The binder covers a largely helical surface of its target, a bacterial DUF433 domain-containing protein, where leucine, alanine and aromatic side chains lie alongside several acidic ones. It is a 73-residue minibinder with three helices.

Target sequence: MAILDWSQCPAVESVPGRLGGAWVFRNTRMPVSAVFENLEAGASIEEIIEQFDITREQINAVLEFAARSLDPAHATKSSVDAHSV

Starting binder sequence: MSRAERRREAAELIAERLFRAYRRRNARYSGEPMSAEEAYEAFREPLSHVVGDGARGLMEEVREIFFERARRQ

Backbone model:
């Protein structure tokens, strides 16, 4: 299985010392988890986009990035020393 | 729409994206096809880093829908 490095997702960032290093949408303080929590609570994608001033493309990029874990040719490495099957 | 219906609709959207990626991977890769169980675990681990604990119900529905679609394949 591939190991994904979220730092390679263009829509998100993790800032050391902020929110415990939680992944946020790039150039925002909006945690990615807040999108999923709002969906859980019944908000629509359109409401979330307007409420949090993020884009549909940013949300889609998170899902598409997670989907790349299925592609063995795109296995990401944080270190050149590590191998996994 | 009710809250539960909106949550289900969101879960269907997420599951559809994951299921399409799973089908695309198996269609492109000429080796052994990845099982639905392997594919879902490959999604689950990285998503766990960004989804958080507050969306457990949503993600349970995503998993159920994903496997339901895989069984129809």
């Amino acid at each position: 299985m591939a190991i994904l490095d979220w730092s390679q997702c263009p829509a998100v960032e993790s800032v050391p010392g902020r929110l415990g290093g939680a992944w946020v949408f790039r150039n925002t303080r909006m945690p990615v988890s807040a999108v999923f929590e709002n969906l859980e609570a019944g908000a629509s994608i359109e409401e979330i986009i307007e409420q949090f001033d993020i884009t549909r493309e940013q949300i889609n990029a998170v899902l598409e990035f997670a989907a790349r874990s299925l592609d063995p040719a795109h296995a990401t490495k944080s270190s050149v020393d590590a191998h996994s099957v | 729409m009710s809250r539960a219906e909106r949550r289900r609709e969101a879960a269907e959207l997420i599951a559809e994206r994951l299921f399409r990626a799973y089908r695309r991977r198996n269609a492109r890769y000429s080796g052994e096809p990845m099982s639905a169980e392997e594919a879902y675990e490959a999604f689950r681990e990285p998503l766990s880093h960004v989804v958080g604990d507050g969306a457990r119900g949503l993600m349970e529905e995503v998993r159920e829908i994903f496997f339901e679609r895989a069984r129809r394949q």

All structures and binding outcomes described here are computed predictions, not measurements. Each mutant is made from the best design so far and compared with it.

## Mutant 1: Ala10

In the binder's first helix, Ala10 rests against the target's Leu39. What does serine in place of Ala10 do?

Prediction: The mutation is expected to help. Serine adds a hydroxyl while staying small, and it keeps the Leu39 contact. Elsewhere, binder Leu18 meets target Leu70 and binder Leu47 meets target Trp6, while binder Phe43 leaves Leu70. No new bond from the serine to the target explains the gain. Ser10 is carried forward.

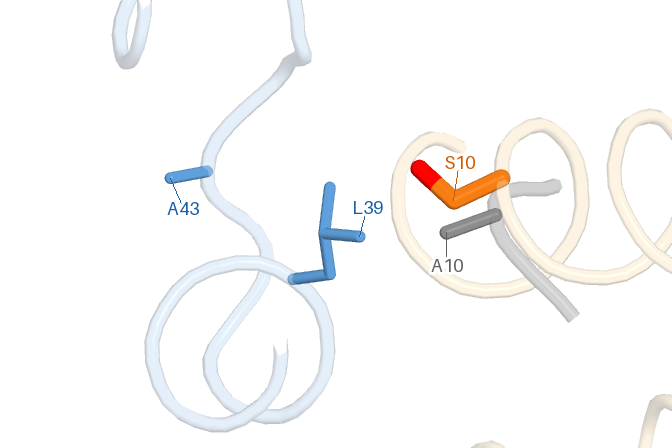
Serine (orange) in place of Ala10 (gray), with the target's Leu39 and Ala43 in blue. Each close-up shows one of several predicted models, with close polar atoms joined by dashes; only those that persist from model to model count as bonds in the text.

## Mutant 2: Gly54

Gly54, in a binder loop, only grazes the target's Glu37 and Glu40. How does arginine in place of Gly54 fare?

Prediction: It comes out about level. The arginine lies against target Ser33 and Glu37 and forms a salt bridge with the latter. However, the bridges from binder Arg7 to target Glu40 and from binder Arg28 to target Asp71 disappear, so gains and losses may cancel. Gly54 stays.

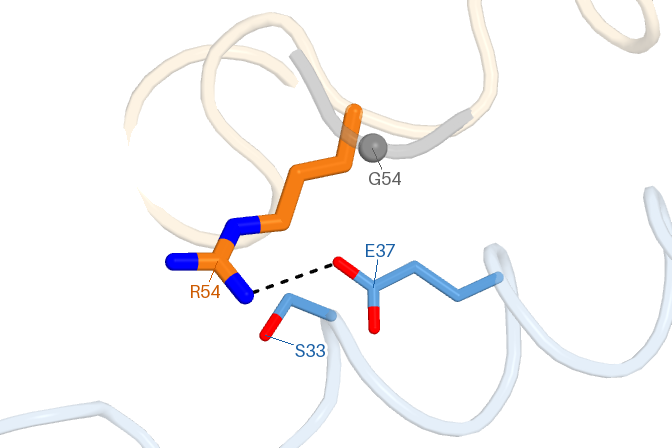
Arginine in place of Gly54, with the target's Ser33 and Glu37.

## Mutant 3: Arg28

Arg28, in the binder's first helix, pairs with the target's Asp71. What follows from lysine in place of Arg28?

Prediction: Binding is predicted to stay about the same. Lysine keeps the positive charge but makes no lasting contact with the target. Losing the salt bridge at so little cost suggests that it contributes little, as is common for charge pairs exposed to water. The mutation is not kept.

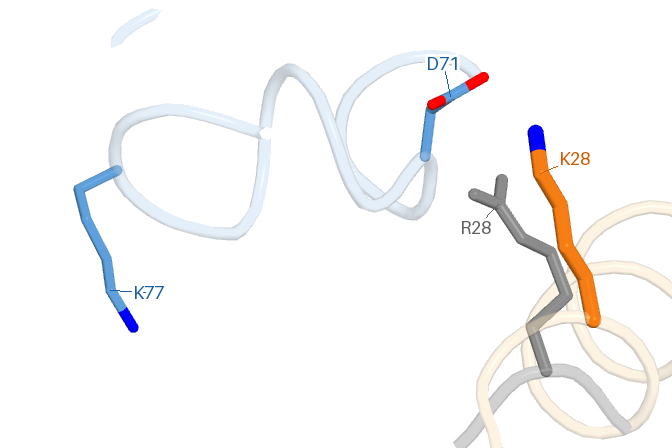
Lysine in place of Arg28, with the target's Asp71 and Lys77.

## Mutant 4: Arg7

Arg7, early in the binder's first helix, lies against the target's Glu40 and forms a salt bridge with it. What is the effect of threonine in place of Arg7?

Prediction: Affinity is expected to be roughly unchanged. Threonine gives up the salt bridge, but still touches Glu40 and makes a hydrogen bond to its backbone. One polar interaction may be standing in for another. The best design so far retains Arg7.

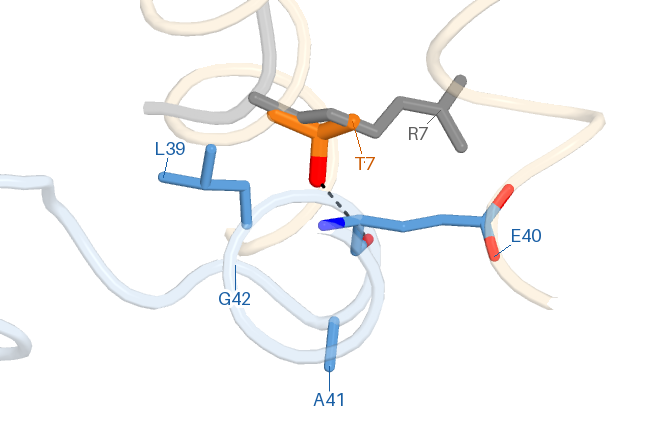
Threonine in place of Arg7, with target residues Leu39, Glu40, Ala41 and Gly42.

## Mutant 5: Arg28

Histidine is shorter than arginine and mostly uncharged at neutral pH. How does the binder respond to histidine in place of Arg28?

Prediction: This mutant is neither ahead nor behind. Like lysine, histidine loses the salt bridge to target Asp71 and finds no stable partner. The position therefore seems not to need a positive charge. Histidine is not carried forward.

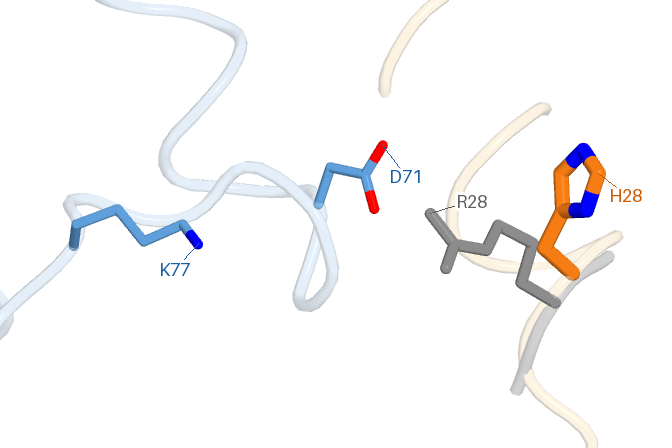
Histidine in place of Arg28, shown with target Asp71 and Lys77.

## Mutant 6: Ala42

Ala42, in the binder's second helix, touches the target's Ser69 and hydrogen-bonds to it through its own backbone. What comes of methionine in place of Ala42?

Prediction: The mutant is predicted to bind about as well. Both interactions with Ser69 persist, and binder Arg3 gains a contact with target Ala41. A backbone hydrogen bond needs no particular side chain, and the longer methionine acquires no new partner, which may explain the tie. Ala42 remains.

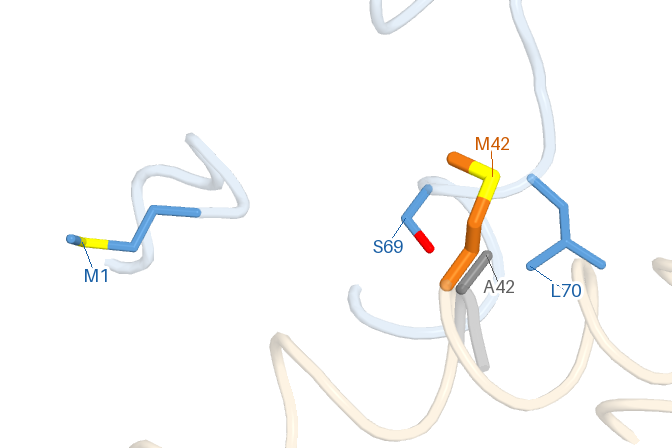
Methionine in place of Ala42, with the target's Met1, Ser69 and Leu70.

## Mutant 7: Arg7

Suppose the binder's first helix presents a large aromatic ring to the target's Glu40. How does tryptophan in place of Arg7 compare?

Prediction: It is expected to reduce affinity. Tryptophan still touches Glu40 but cannot form the salt bridge. Binder Arg28 also parts from target Asp71, while binder Leu47 gains target Phe36. Since threonine loses the Glu40 bridge without harm, the likelier cause is a bulky ring that offers no replacement hydrogen bond at this polar spot. The mutation is dropped.

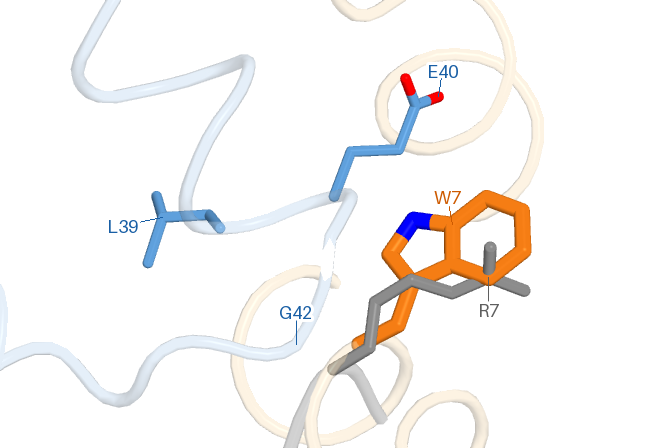
Tryptophan in place of Arg7, with target Leu39, Glu40 and Gly42.

## Mutant 8: Ser10

The binder's first helix now holds a serine against the target's Leu39. What happens with arginine in place of Ser10?

Prediction: The mutant comes out behind. Arginine keeps the Leu39 contact, reaches target Ser44 and hydrogen-bonds to the backbone of target Ala43, while binder Arg28 loses its bridge to target Asp71. The added contacts do not explain the decline, though a long, charged side chain may be costly to fit where a small one sits. Ser10 stays.

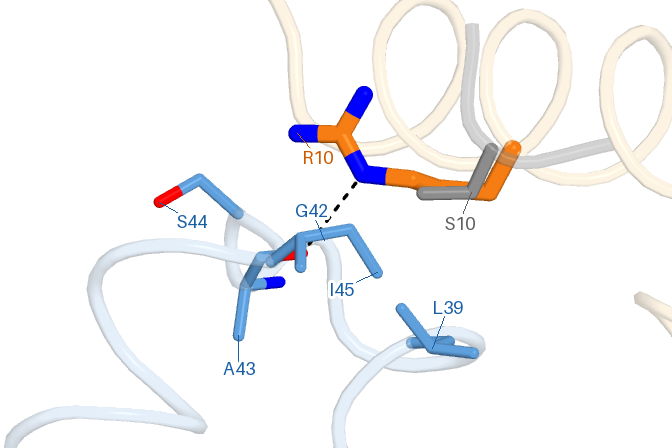
Arginine in place of Ser10, with the target's Leu39, Gly42, Ala43, Ser44 and Ile45.

## Mutant 9: Tyr29

Tyr29, in the loop after the binder's first helix, brushes the target's Asp71. Does lysine in place of Tyr29 change anything?

Prediction: Little change in affinity is expected. Lysine could in principle pair with the aspartate, but it settles on no target residue. The tyrosine's contact is marginal too, so apparently little is lost or gained. The binder keeps Tyr29.

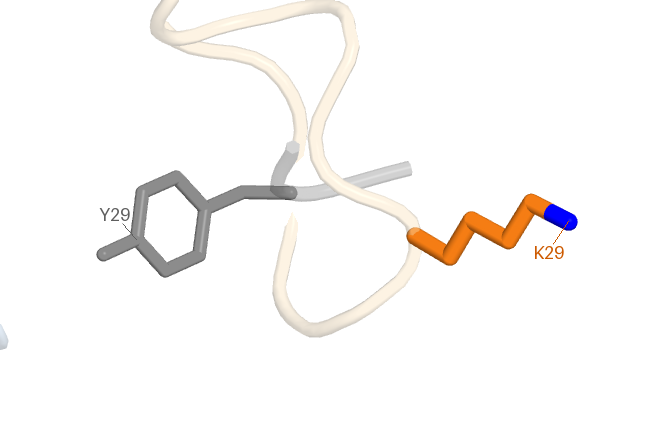
Lysine in place of Tyr29, with the old binder laid onto the new pose and no target residue near enough to draw.

## Mutant 10: Val50

Val50, in the binder's second helix, sits among the target's Trp6, Trp23 and Val32. What does glycine in place of Val50 do?

Prediction: It is expected to hurt. The backbone hydrogen bond with target Ser33 survives and is joined by another, and binder Leu47 gains target Phe36, but the packing against the tryptophans and valine is gone. This hydrophobic patch probably needs a side chain to cover it. Glycine's flexibility may also weaken the helix. Val50 is retained.

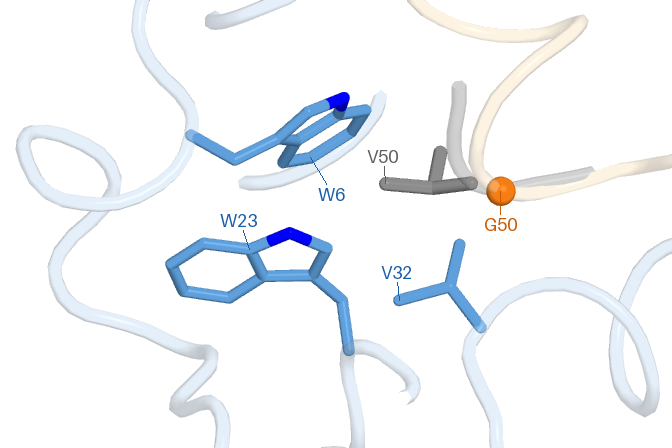
Glycine in place of Val50, with target Trp6, Trp23 and Val32.

## Mutant 11: Arg28

Glutamine can donate hydrogen bonds without carrying a charge. In the binder's first helix, how does glutamine in place of Arg28 fare?

Prediction: The two designs are predicted to bind similarly. Glutamine loses the link to target Asp71 and holds no other, while binder Arg17 gains packing against target Glu64. As with lysine and histidine, the Asp71 bridge appears dispensable. Arg28 is left as it is.

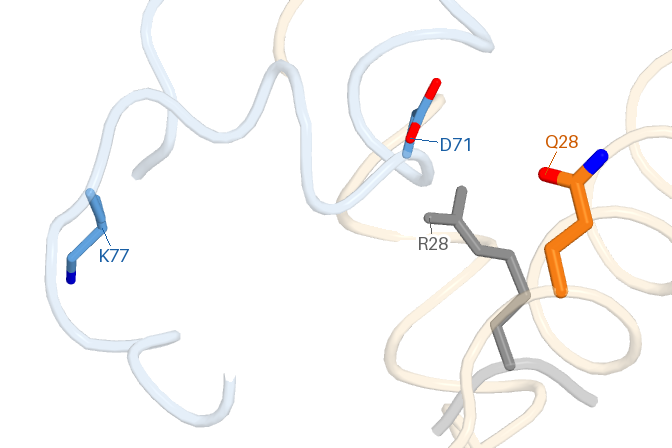
Glutamine in place of Arg28, with Asp71 and Lys77 of the target.

## Mutant 12: Tyr22

Tyr22, in the binder's first helix, makes glancing contact with the target's Leu70. What results from alanine in place of Tyr22?

Prediction: The mutation is expected to be about neutral. Alanine likewise only skims Leu70, suggesting that the ring does little for binding. Other contacts shift: binder Ala42, Phe43 and Leu47 gain target Leu70, Leu63 and Phe36 respectively, and Leu47 leaves target Trp6. Tyr22 stays.

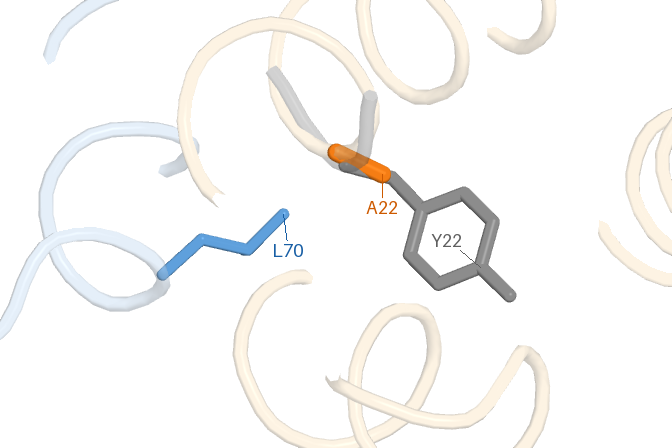
Alanine in place of Tyr22, with the target's Leu70.

## Mutant 13: Pro46

Pro46, in the binder's second helix, touches the target's Leu4, Trp6 and Ala66, and its backbone hydrogen-bonds to Trp6. What about isoleucine in place of Pro46?

Prediction: It comes out roughly even. Isoleucine preserves these interactions and reaches target Phe65, while binder Leu47 and His49 gain target Phe36 and Trp6 respectively. The site seems to accept a branched hydrophobic side chain without rewarding the extra packing. Isoleucine is not adopted.

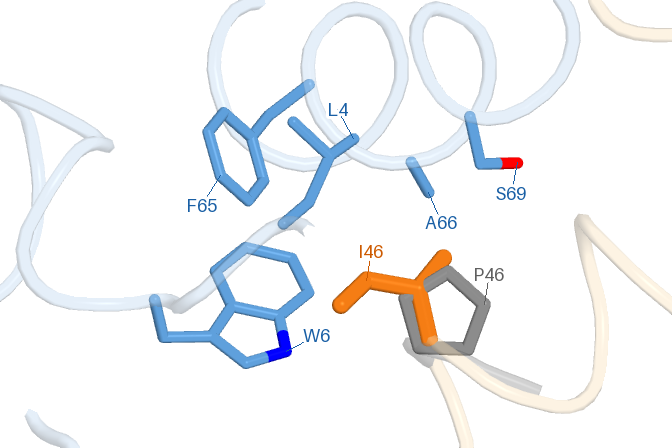
Isoleucine in place of Pro46, with target Leu4, Trp6, Phe65, Ala66 and Ser69.

## Mutant 14: Arg17

Arg17, midway along the binder's first helix, lies across the target's Asn60 and Leu63. How does glutamine in place of Arg17 affect binding?

Prediction: It is expected neither to help nor to hurt. The shorter glutamine loses Asn60 but stays against Leu63, which binder Phe43 now touches as well. Arginine's full reach and charge therefore seem unnecessary here. The best design so far is unchanged.

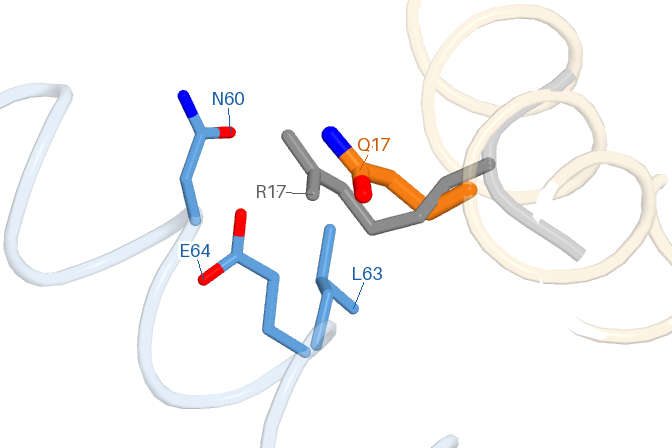
Glutamine in place of Arg17, with the target's Asn60, Leu63 and Glu64.

## Mutant 15: Met34

Met34, in the loop between the binder's first two helices, leans on the target's Leu70. What is the effect of leucine in place of Met34?

Prediction: The mutation is expected to enhance affinity. Leucine keeps the Leu70 contact, binder Ala42 gains target Met1, and binder Arg3 hydrogen-bonds to the backbone of target Ala41. Branched and less flexible than methionine, leucine may seat the loop more firmly on this nonpolar surface, although its own contact partner is unchanged. Leu34 is carried forward with Ser10.

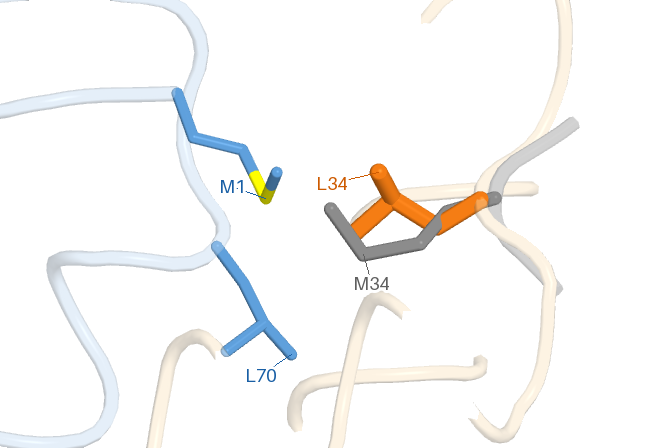
Leucine in place of Met34, with target Met1 and Leu70.

## Mutant 16: Pro46

With Leu34 installed, binder Pro46 still faces the target's Leu4, Trp6 and Ala66. How does tyrosine in place of Pro46 fare?

Prediction: This mutant is predicted to bind worse. Tyrosine keeps Leu4 and the backbone hydrogen bond to Trp6, but trades packing on Trp6 and Ala66 for contact with target Ser69 and a hydrogen bond to the backbone of target Ala2. Binder Ala42 loses its hold on target Met1 and Ser69, hydrogen bond included. The ring is probably too large, disturbing the neighbouring helical turn. Tyrosine is set aside.

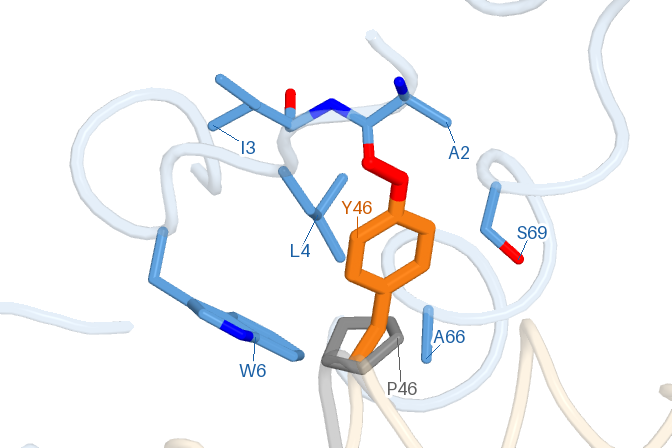
Tyrosine in place of Pro46, with target residues including Ala2, Leu4, Trp6, Ala66 and Ser69.

## Mutant 17: Phe43

Phe43, in the binder's second helix, lies over the target's Ala66 and Ala67. What follows from asparagine in place of Phe43?

Prediction: The mutant comes out far behind. Asparagine hydrogen-bonds to the backbone of Ala67 but loses the ring's packing. Binder Leu18 and Ala39 both leave target Leu70, and binder Arg3 loses its bond to target Ala41, although binder Ile14 gains target Phe36. The small alanines likely leave room for a large nonpolar group that also supports the surrounding interface, a role a short amide fills poorly. Phe43 stays.

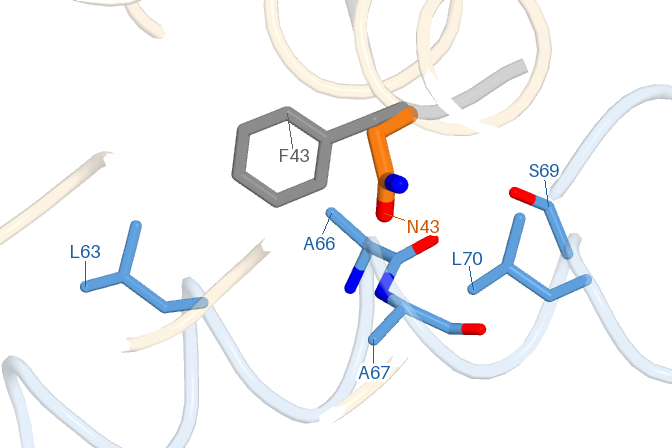
Asparagine in place of Phe43, with the target's Leu63, Ala66, Ala67, Ser69 and Leu70.

## Mutant 18: Arg56

Arg56, at the start of the binder's third helix, has only faint contact with the target's Glu40. What does tryptophan in place of Arg56 do?

Prediction: Expected affinity hardly moves. Tryptophan also stays at the fringe of Glu40, so this side chain probably matters little. Elsewhere, binder Pro46 exchanges target Leu4 for Ser69, binder Leu47 gains target Phe36, and binder Arg6 loses a salt bridge with target Glu47. Arg56 remains.

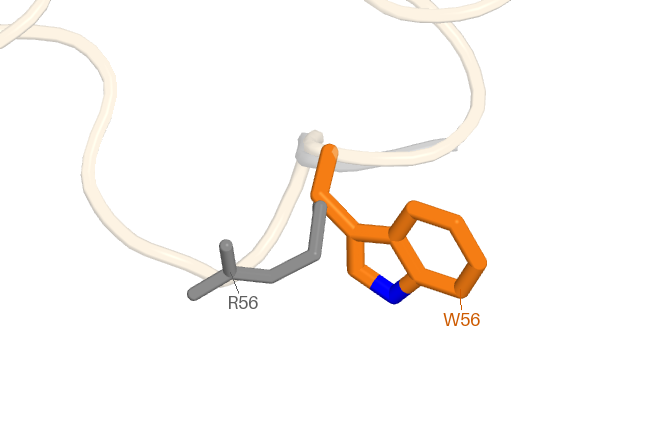
Tryptophan in place of Arg56, with no target residue close enough to be shown.

## Mutant 19: Pro46

Alanine offers just a methyl group to the target's Leu4, Trp6 and Ala66. In the binder's second helix, what happens with alanine in place of Pro46?

Prediction: The mutant is predicted to bind better. Alanine keeps Ala66 and the backbone hydrogen bond to Trp6, while giving up packing on Leu4 and Trp6. Binder Arg25 gains target Pro72, binder Glu32 hydrogen-bonds to target His74, and binder Leu47 meets target Phe36. Binder Arg7 loses its bridge to target Glu40.

Removing proline cannot be the whole explanation, since isoleucine and tyrosine do that too. Alanine's small size and strong preference for helices may together let the binder settle more favorably. Ala46 is kept.

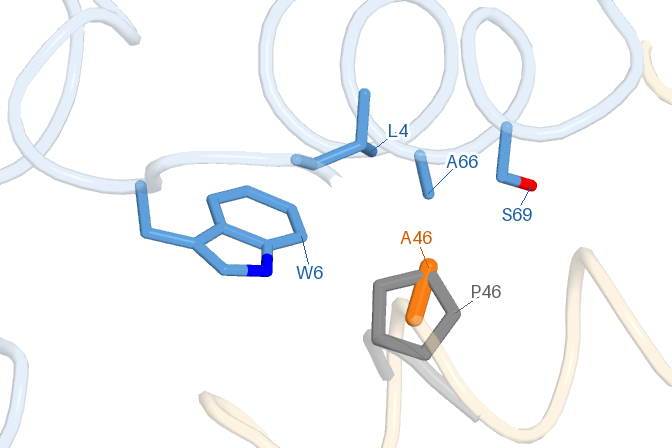
Alanine in place of Pro46, with target Leu4, Trp6, Ala66 and Ser69.

## The resulting design

The best design overall combines serine in place of Ala10, leucine in place of Met34 and alanine in place of Pro46. It is predicted to bind far better than the starting design, and its interface is modelled with confidence.

Final binder sequence: MSRAERRRESAELIAERLFRAYRRRNARYSGEPLSAEEAYEAFREALSHVVGDGARGLMEEVREIFFERARRQ

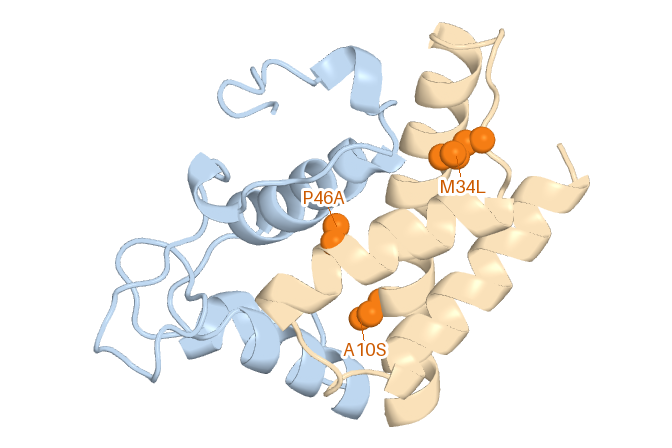
The whole final complex, with the target in pale blue, the binder in pale orange and the changed side chains Ser10, Leu34 and Ala46 as orange spheres.

## What this target wants

The predictions favor a binder whose second helix supplies well-fitted hydrophobic side chains. Binder Phe43 lays a large ring over target Ala66 and Ala67, and binder Val50 covers target Trp6, Trp23 and Val32. Between them, binder position 46 does best with alanine, tolerates isoleucine and fares worse with tyrosine. Away from that helix, the predictions favor a small serine at binder position 10, beside target Leu39, and leucine at binder position 34, against target Leu70.

Binder positions 17, 22, 28, 29, 42, 54 and 56 accept the replacements tried with little predicted effect, and individual salt bridges appear to count for little. The changes to avoid are those that strip the nonpolar side chains from binder positions 43 and 50, or that introduce bulk such as tryptophan at 7, arginine at 10 or tyrosine at 46. Several of these make new hydrogen bonds and are still expected to reduce affinity, so on this surface the predictions favor suitable size and hydrophobic fit over added polar contacts.